A binder for this site on the HK97 gp10 family phage protein has to satisfy several kinds of chemistry at once. A target strand offers backbone hydrogen bonds, while the helices beside it present a long nonpolar surface interspersed with charged side chains.

The target sequence is: MRGRVKVTGLSAVRTELRVLADRVPDAARKQIHRSAARIVALAKEYAPEDTSNLVNGIQIIKDYAGQNGRLQIDVGIVMPPDSFSASGTPLTAAQFDNYVALVHENYWDAVAYVNGPGKKTLAKIARHGQKVGTGFLRTAAQEEEPRMGKSLVEQVTKVIDEVSKA

The starting design, a 76-residue minibinder, is: MRIRLRIKVDAGELRDAAIVLFRSRDNAEEELDEIKDRYISNFRRIFGDDEEDEGFDAERFLRDLTDELRRRYLSR

Here is the predicted structure of the unmutated complex.
Amino acid sequence: MRGRVKVTGLSAVRTELRVLADRVPDAARKQIHRSAARIVALAKEYAPEDTSNLVNGIQIIKDYAGQNGRLQIDVGIVMPPDSFSASGTPLTAAQFDNYVALVHENYWDAVAYVNGPGKKTLAKIARHGQKVGTGFLRTAAQEEEPRMGKSLVEQVTKVIDEVSKA
Amino acid sequence: MRIRLRIKVDAGELRDAAIVLFRSRDNAEEELDEIKDRYISNFRRIFGDDEEDEGFDAERFLRDLTDELRRRYLSR
């Protein structure tokens, strides 16, 4: 049987407020990190794929917590080490970034000039339809956005409930 | 890097909202659920790179939620 000790009075209020002040930002940071990880996973499923350079580059690139309570997590697309073009030529970071921008903003226009998507991309289209291709990171983010908002509010409520029961 | 998603959250505002809710907790749960559903259903943002202005802004979402919670529980 779970026993519950209720702390009352001014000291109890100060203790509960201190626990809330510590735990709410912690829960928010964990939640936005989970949401960012889901966005990375979805973006990898929606990204066109030829040599896997693009897919392997999608990752969380910043996870920041400032003294003022500001949290920031960034997802980006970083050139993997030893990246090569489809023809075997080494890529520079600038070339990779230009390629990423072309794919993300203009994929469908670009493949019209080279006989359409490759086999790996076609397999993804068979699984995910029009989510694959142009805007793949944006699509992943839009899919997660309503879930992330709901989850953040749920985490705040959960912390309040836990503190109330302690 | 031209293609980047940025998620920003003001945890200080979220902490302050939680303190407000804690002081009103007996009445908050049903209204908190309604507020959550309203903000989630109305929240639409597109994540993007540093040049786009329409990426997801979790800080704005949480600020809006915090303001709604203050209005509901401090004005009642």

All structures and binding outcomes here come from computation, not measurement. At the start, the binder's strand pairs with the target's along Leu71, Ile73 and Val75, and its first and third helices rest against target helices. Each design is made from the incumbent, the best design so far, and changes are always to the binder.

Versus the incumbent, a design with arginine in place of Phe22 is predicted to bind worse. The phenylalanine, on the first helix, lies against target Glu16, Leu20 and Val163; with arginine, no reliable bound arrangement emerges. A charged group probably suits this largely nonpolar patch poorly.

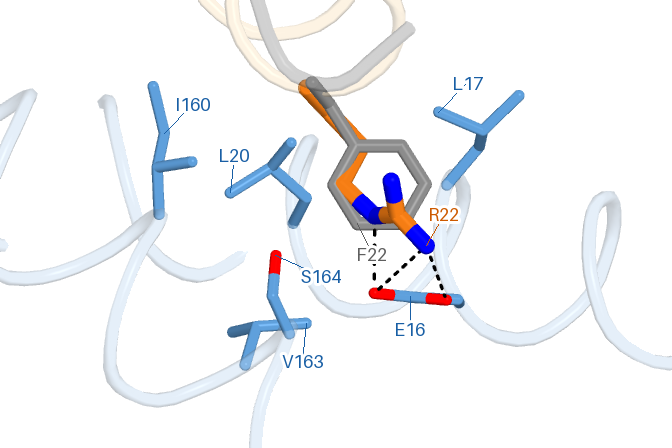
Arginine (orange) in place of Phe22 (gray) is shown near target Glu16, Leu20 and Val163 (blue). Each close-up shows one of several predicted models, with close polar atoms joined by dashes; the text goes by what most predictions agree on, which may be fewer bonds.

As far as predicted binding goes, glycine in place of Phe22 with phenylalanine in place of Lys36 is detrimental. The binder again cannot be placed with confidence. Its Lys36, on the second helix, has no lasting target contact, so losing the ring at 22 is the likelier cause, though neither change is tested alone.

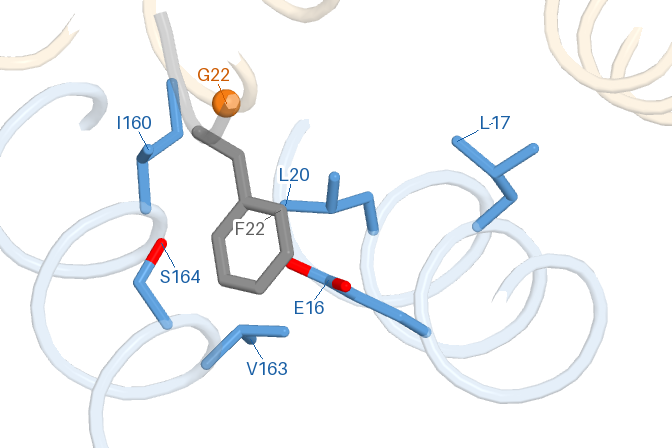
Glycine in place of Phe22 is shown near target Leu17, Leu20 and Val163.

The binder with isoleucine in place of Val9 is expected to bind about as avidly as the incumbent. This strand position keeps its backbone hydrogen bond to target Leu71 and its contact with Ile32, but stops packing against Leu71. The extra carbon brings no evident benefit, and the starting design stays.

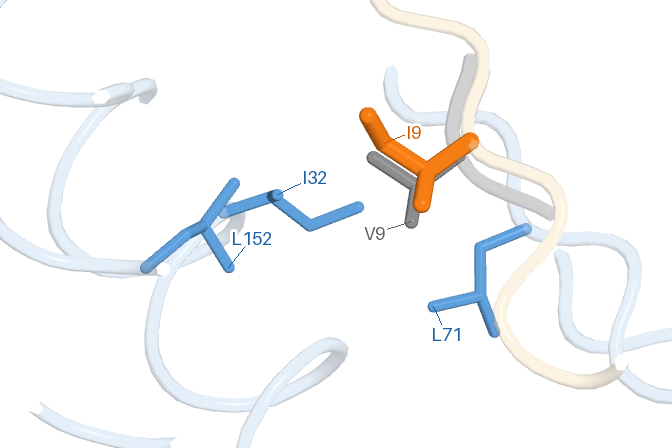
Isoleucine in place of Val9 is shown with target Ile32, Leu71 and Leu152.

Versus the incumbent, a design with arginine in place of Lys8 and phenylalanine in place of Glu54 is computed to bind better. On the strand, arginine rests against target Gln72 just as lysine does. In the loop, a glutamate with no regular partner gives way to a ring that only grazes target Gln142. These contacts do not explain the gain, but both changes carry forward.

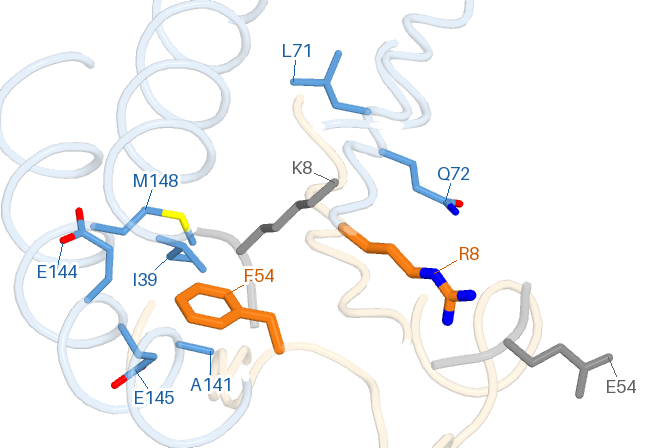
Phenylalanine in place of Glu54 and arginine in place of Lys8 are shown with target Gln72, Ala141 and Glu145, the old binder laid onto the new pose.

For modelled binding, the combination of tyrosine in place of Leu5, phenylalanine in place of Val9, leucine in place of Ala11 and tyrosine in place of Phe47 is beneficial. On the binder's strand, Tyr5 stays against target Ile39 and Ala141 and adds a hydrogen bond to Glu145, while Phe9 reaches target Ile32 and Leu152. Binder Leu11, on the first helix, adds target Arg29; position 47, on the second, remains marginal. Larger side chains may fill the interface better while preserving the backbone pairing. None can be credited alone, and all four are kept.

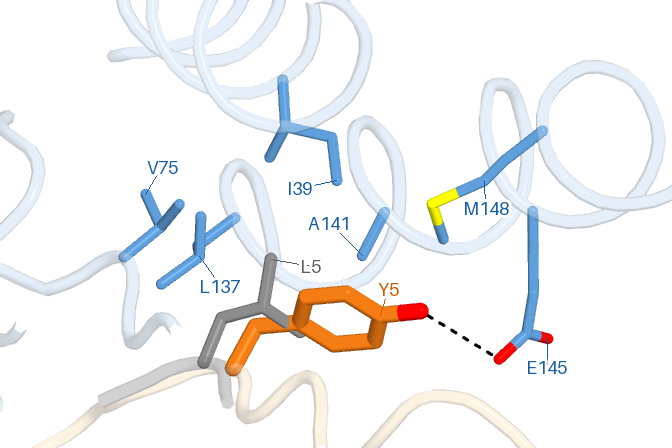
Tyrosine in place of Leu5 is shown with target Ile39, Ala141 and Glu145.

The binder with leucine in place of Arg4, valine in place of Ile19, threonine in place of Phe56 and aspartate in place of Glu68 is expected to bind far less avidly than the incumbent. No dependable complex emerges. In the incumbent, Arg4 forms a salt bridge with target Asp74, Ile19 meets target Leu17, Phe56 covers target Glu145 and Met148, and Glu68 touches target Val153. Removing a charge pair while shortening the other side chains plausibly costs too much together.

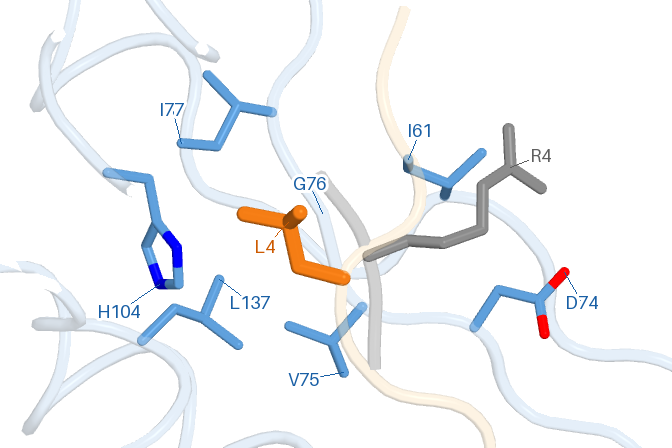
Leucine in place of Arg4 is shown near target Ile61 and Asp74.

Versus the incumbent, a design with phenylalanine in place of Ile3, leucine in place of Tyr5 and leucine in place of Phe22 is predicted to bind worse. Binder Phe3, in the opening loop, still meets target Val100 and His104. Leucine at 5, however, cannot hydrogen-bond to target Glu145, and leucine at 22 loses target Leu17, Val163 and Ser164. Either loss could contribute.

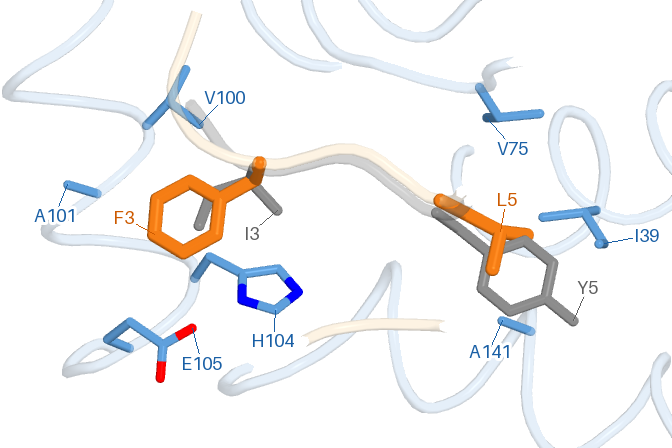
Phenylalanine in place of Ile3 and leucine in place of Tyr5 are shown with target Ile39, Val100, His104 and Ala141.

As far as computed binding goes, tryptophan in place of Phe54, aspartate in place of Phe56 and tyrosine in place of Phe61 are together detrimental. The incumbent's Phe54 now sits against target Leu137, Arg138 and Ala141, whereas tryptophan merely brushes Glu145. Aspartate loses target Glu145 and Met148, perhaps repelled by the glutamate. Binder Tyr61, on the third helix, gains a hydrogen bond to the target's Glu145 backbone, without rescuing the design.

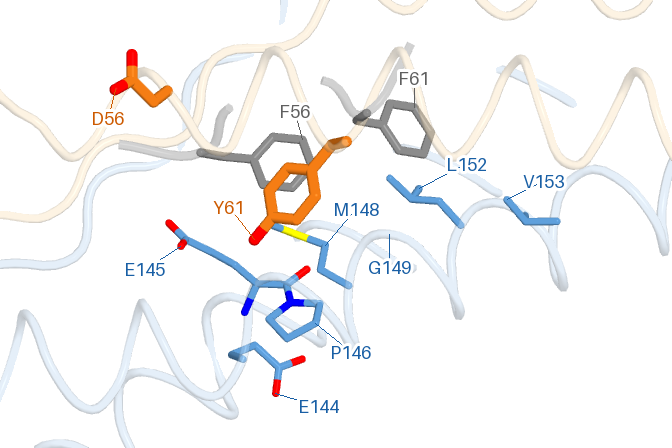
Tyrosine in place of Phe61 and aspartate in place of Phe56 are shown with target Glu145, Met148 and Gly149.

The binder with alanine in place of Leu11, tyrosine in place of Phe61, phenylalanine in place of Tyr73 and arginine in place of Ser75 is predicted to bind less avidly than the incumbent. Alanine gives up target Arg29 and Leu71. Along the third helix, position 61 loses target Leu152, position 73 loses hydrogen bonds to target Thr157 and Asp161, and position 75 stays unengaged. Reduced packing is a plausible cause, though no change is isolated.

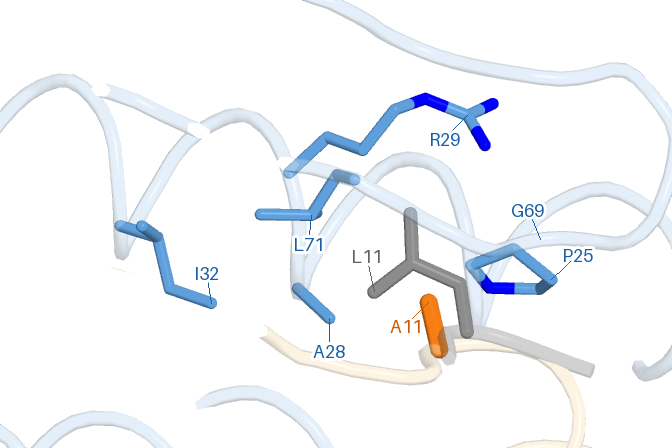
Alanine in place of Leu11 is shown with target Pro25, Arg29 and Leu71.

Versus the incumbent, a design with tyrosine in place of Phe56 is modelled to bind about equally well. Either ring lies against target Glu145 and Met148, so the hydroxyl seems to add little. The change is not kept.

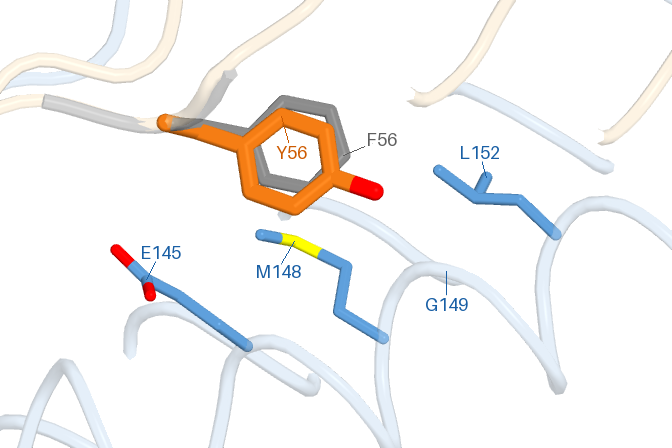
Tyrosine in place of Phe56 is shown with target Glu145 and Met148.

As far as predicted binding goes, leucine in place of Phe56 is beneficial. Leucine keeps the same target partners, Glu145 and Met148, while binder Phe61 gains target Met148 and binder Leu65 gains target Leu152. A smaller nonpolar side chain may let the neighbouring helix settle more closely. This design becomes the incumbent.

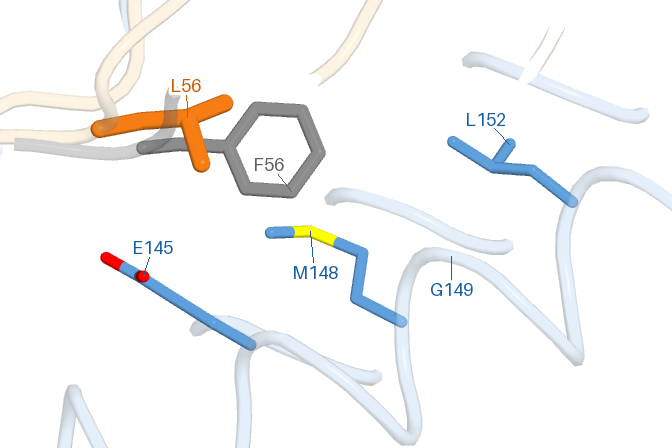
Leucine in place of Phe56 is shown with target Glu145, Met148 and Leu152.

The binder with asparagine in place of Phe22 is expected to bind less avidly than the incumbent. The ring spans target Glu16, Leu17, Leu20, Val163 and Ser164, whereas asparagine reaches only Leu20. It is probably both too short and too polar for this patch.

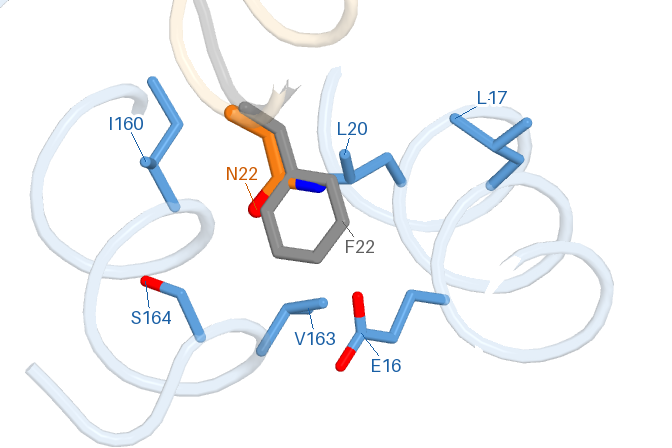
Asparagine in place of Phe22 is shown with target Leu17, Leu20 and Val163.

Versus the incumbent, a design with aspartate in place of Phe22 and leucine in place of Phe54 is computed to bind far worse. Its position on the target becomes uncertain. Aspartate would bring negative charge to the nonpolar patch beside target Glu16, and leucine replaces a ring lying against target His104, Leu137 and Arg138. Both may contribute.

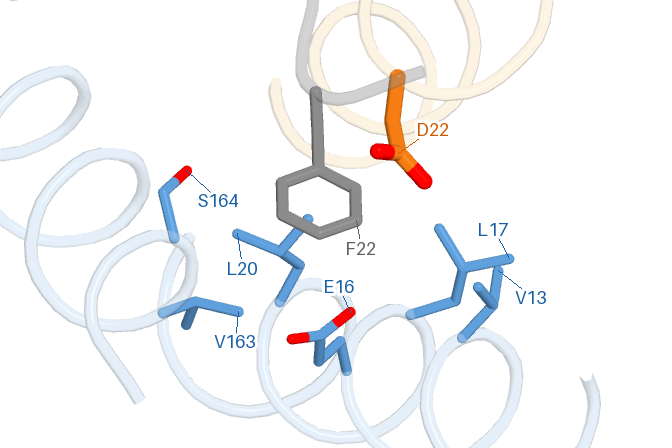
Aspartate in place of Phe22 is shown near target Glu16, Leu20 and Val163, the variant laid onto the earlier design's pose.

For modelled binding, alanine in place of Glu29 with phenylalanine in place of Tyr73 is beneficial. Position 29, on the second helix, has no persistent target contact either way. Binder Phe73 keeps its ring against target Thr157 and Ile160 while giving up hydrogen bonds to Asp161 and the Thr157 backbone. Those bonds thus appear dispensable, though the source of the gain is unclear. Both changes are retained.

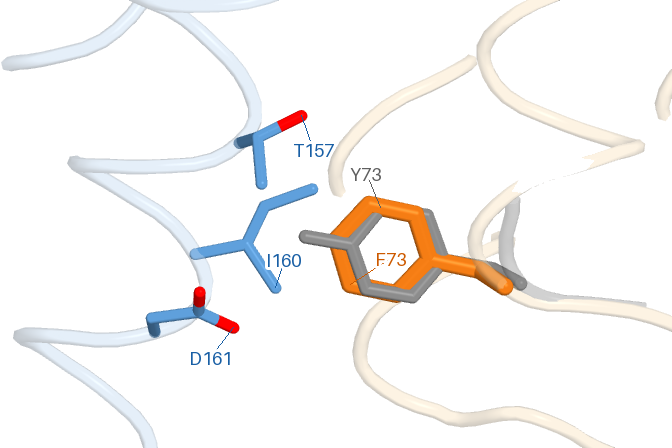
Phenylalanine in place of Tyr73 is shown with target Thr157, Ile160 and Asp161.

The binder with glutamate in place of Ala58, lysine in place of Arg70 and glutamate in place of Arg72 is expected to bind more avidly than the incumbent. All lie on the third helix, where positions 58 and 70 have no regular target partner and 72 touches target Val153 before and after. The binder becomes more negative, but the contacts offer no explanation. All three changes are kept.

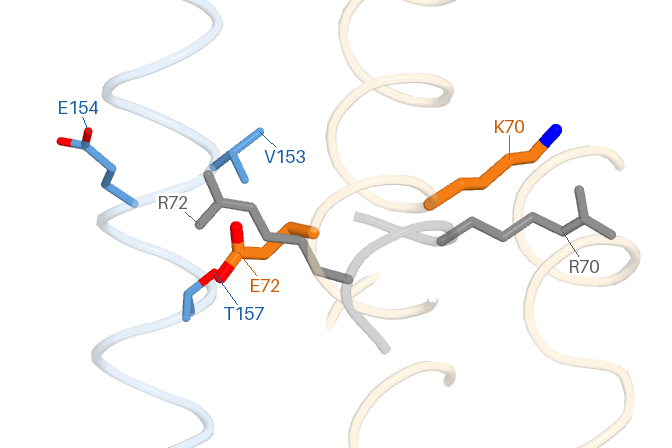
Glutamate in place of Arg72 and lysine in place of Arg70 are shown near target Val153, Glu154 and Thr157.

This design is the best overall, with a confidently modelled interface and far better predicted binding than the start. It carries Tyr5, Arg8, Phe9, Leu11, Ala29, Phe54, Leu56, Glu58, Lys70, Glu72 and Phe73.

Its sequence is: MRIRYRIRFDLGELRDAAIVLFRSRDNAAEELDEIKDRYISNFRRIYGDDEEDFGLDEERFLRDLTDELKREFLSR

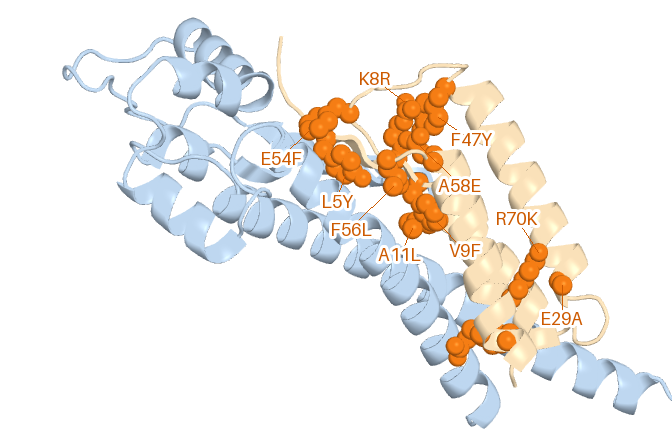
The whole final complex is shown with the target pale blue, the binder pale orange and side chains that differ from the start as orange spheres.

The predictions favor a binder whose backbone pairs with the target from Gly69 to Val75 and carries large side chains along that stretch. As a group, these are tyrosine at 5 toward target Glu145, phenylalanine at 9 against target Ile32, and leucine at 11 against target Pro25 and Arg29. The favored designs also keep binder Arg4 near target Asp74.

Against the target's helices, the clearest preference is phenylalanine at binder position 22, where every design with a smaller, polar or charged replacement fares worse. Position 56 favors leucine over either ring tried, and the best design has phenylalanine at 54, 61 and 73. The predictions argue against putting charged or small polar side chains at 22 or, less certainly, 56, and against assuming that an extra hydrogen bond makes up for lost nonpolar packing.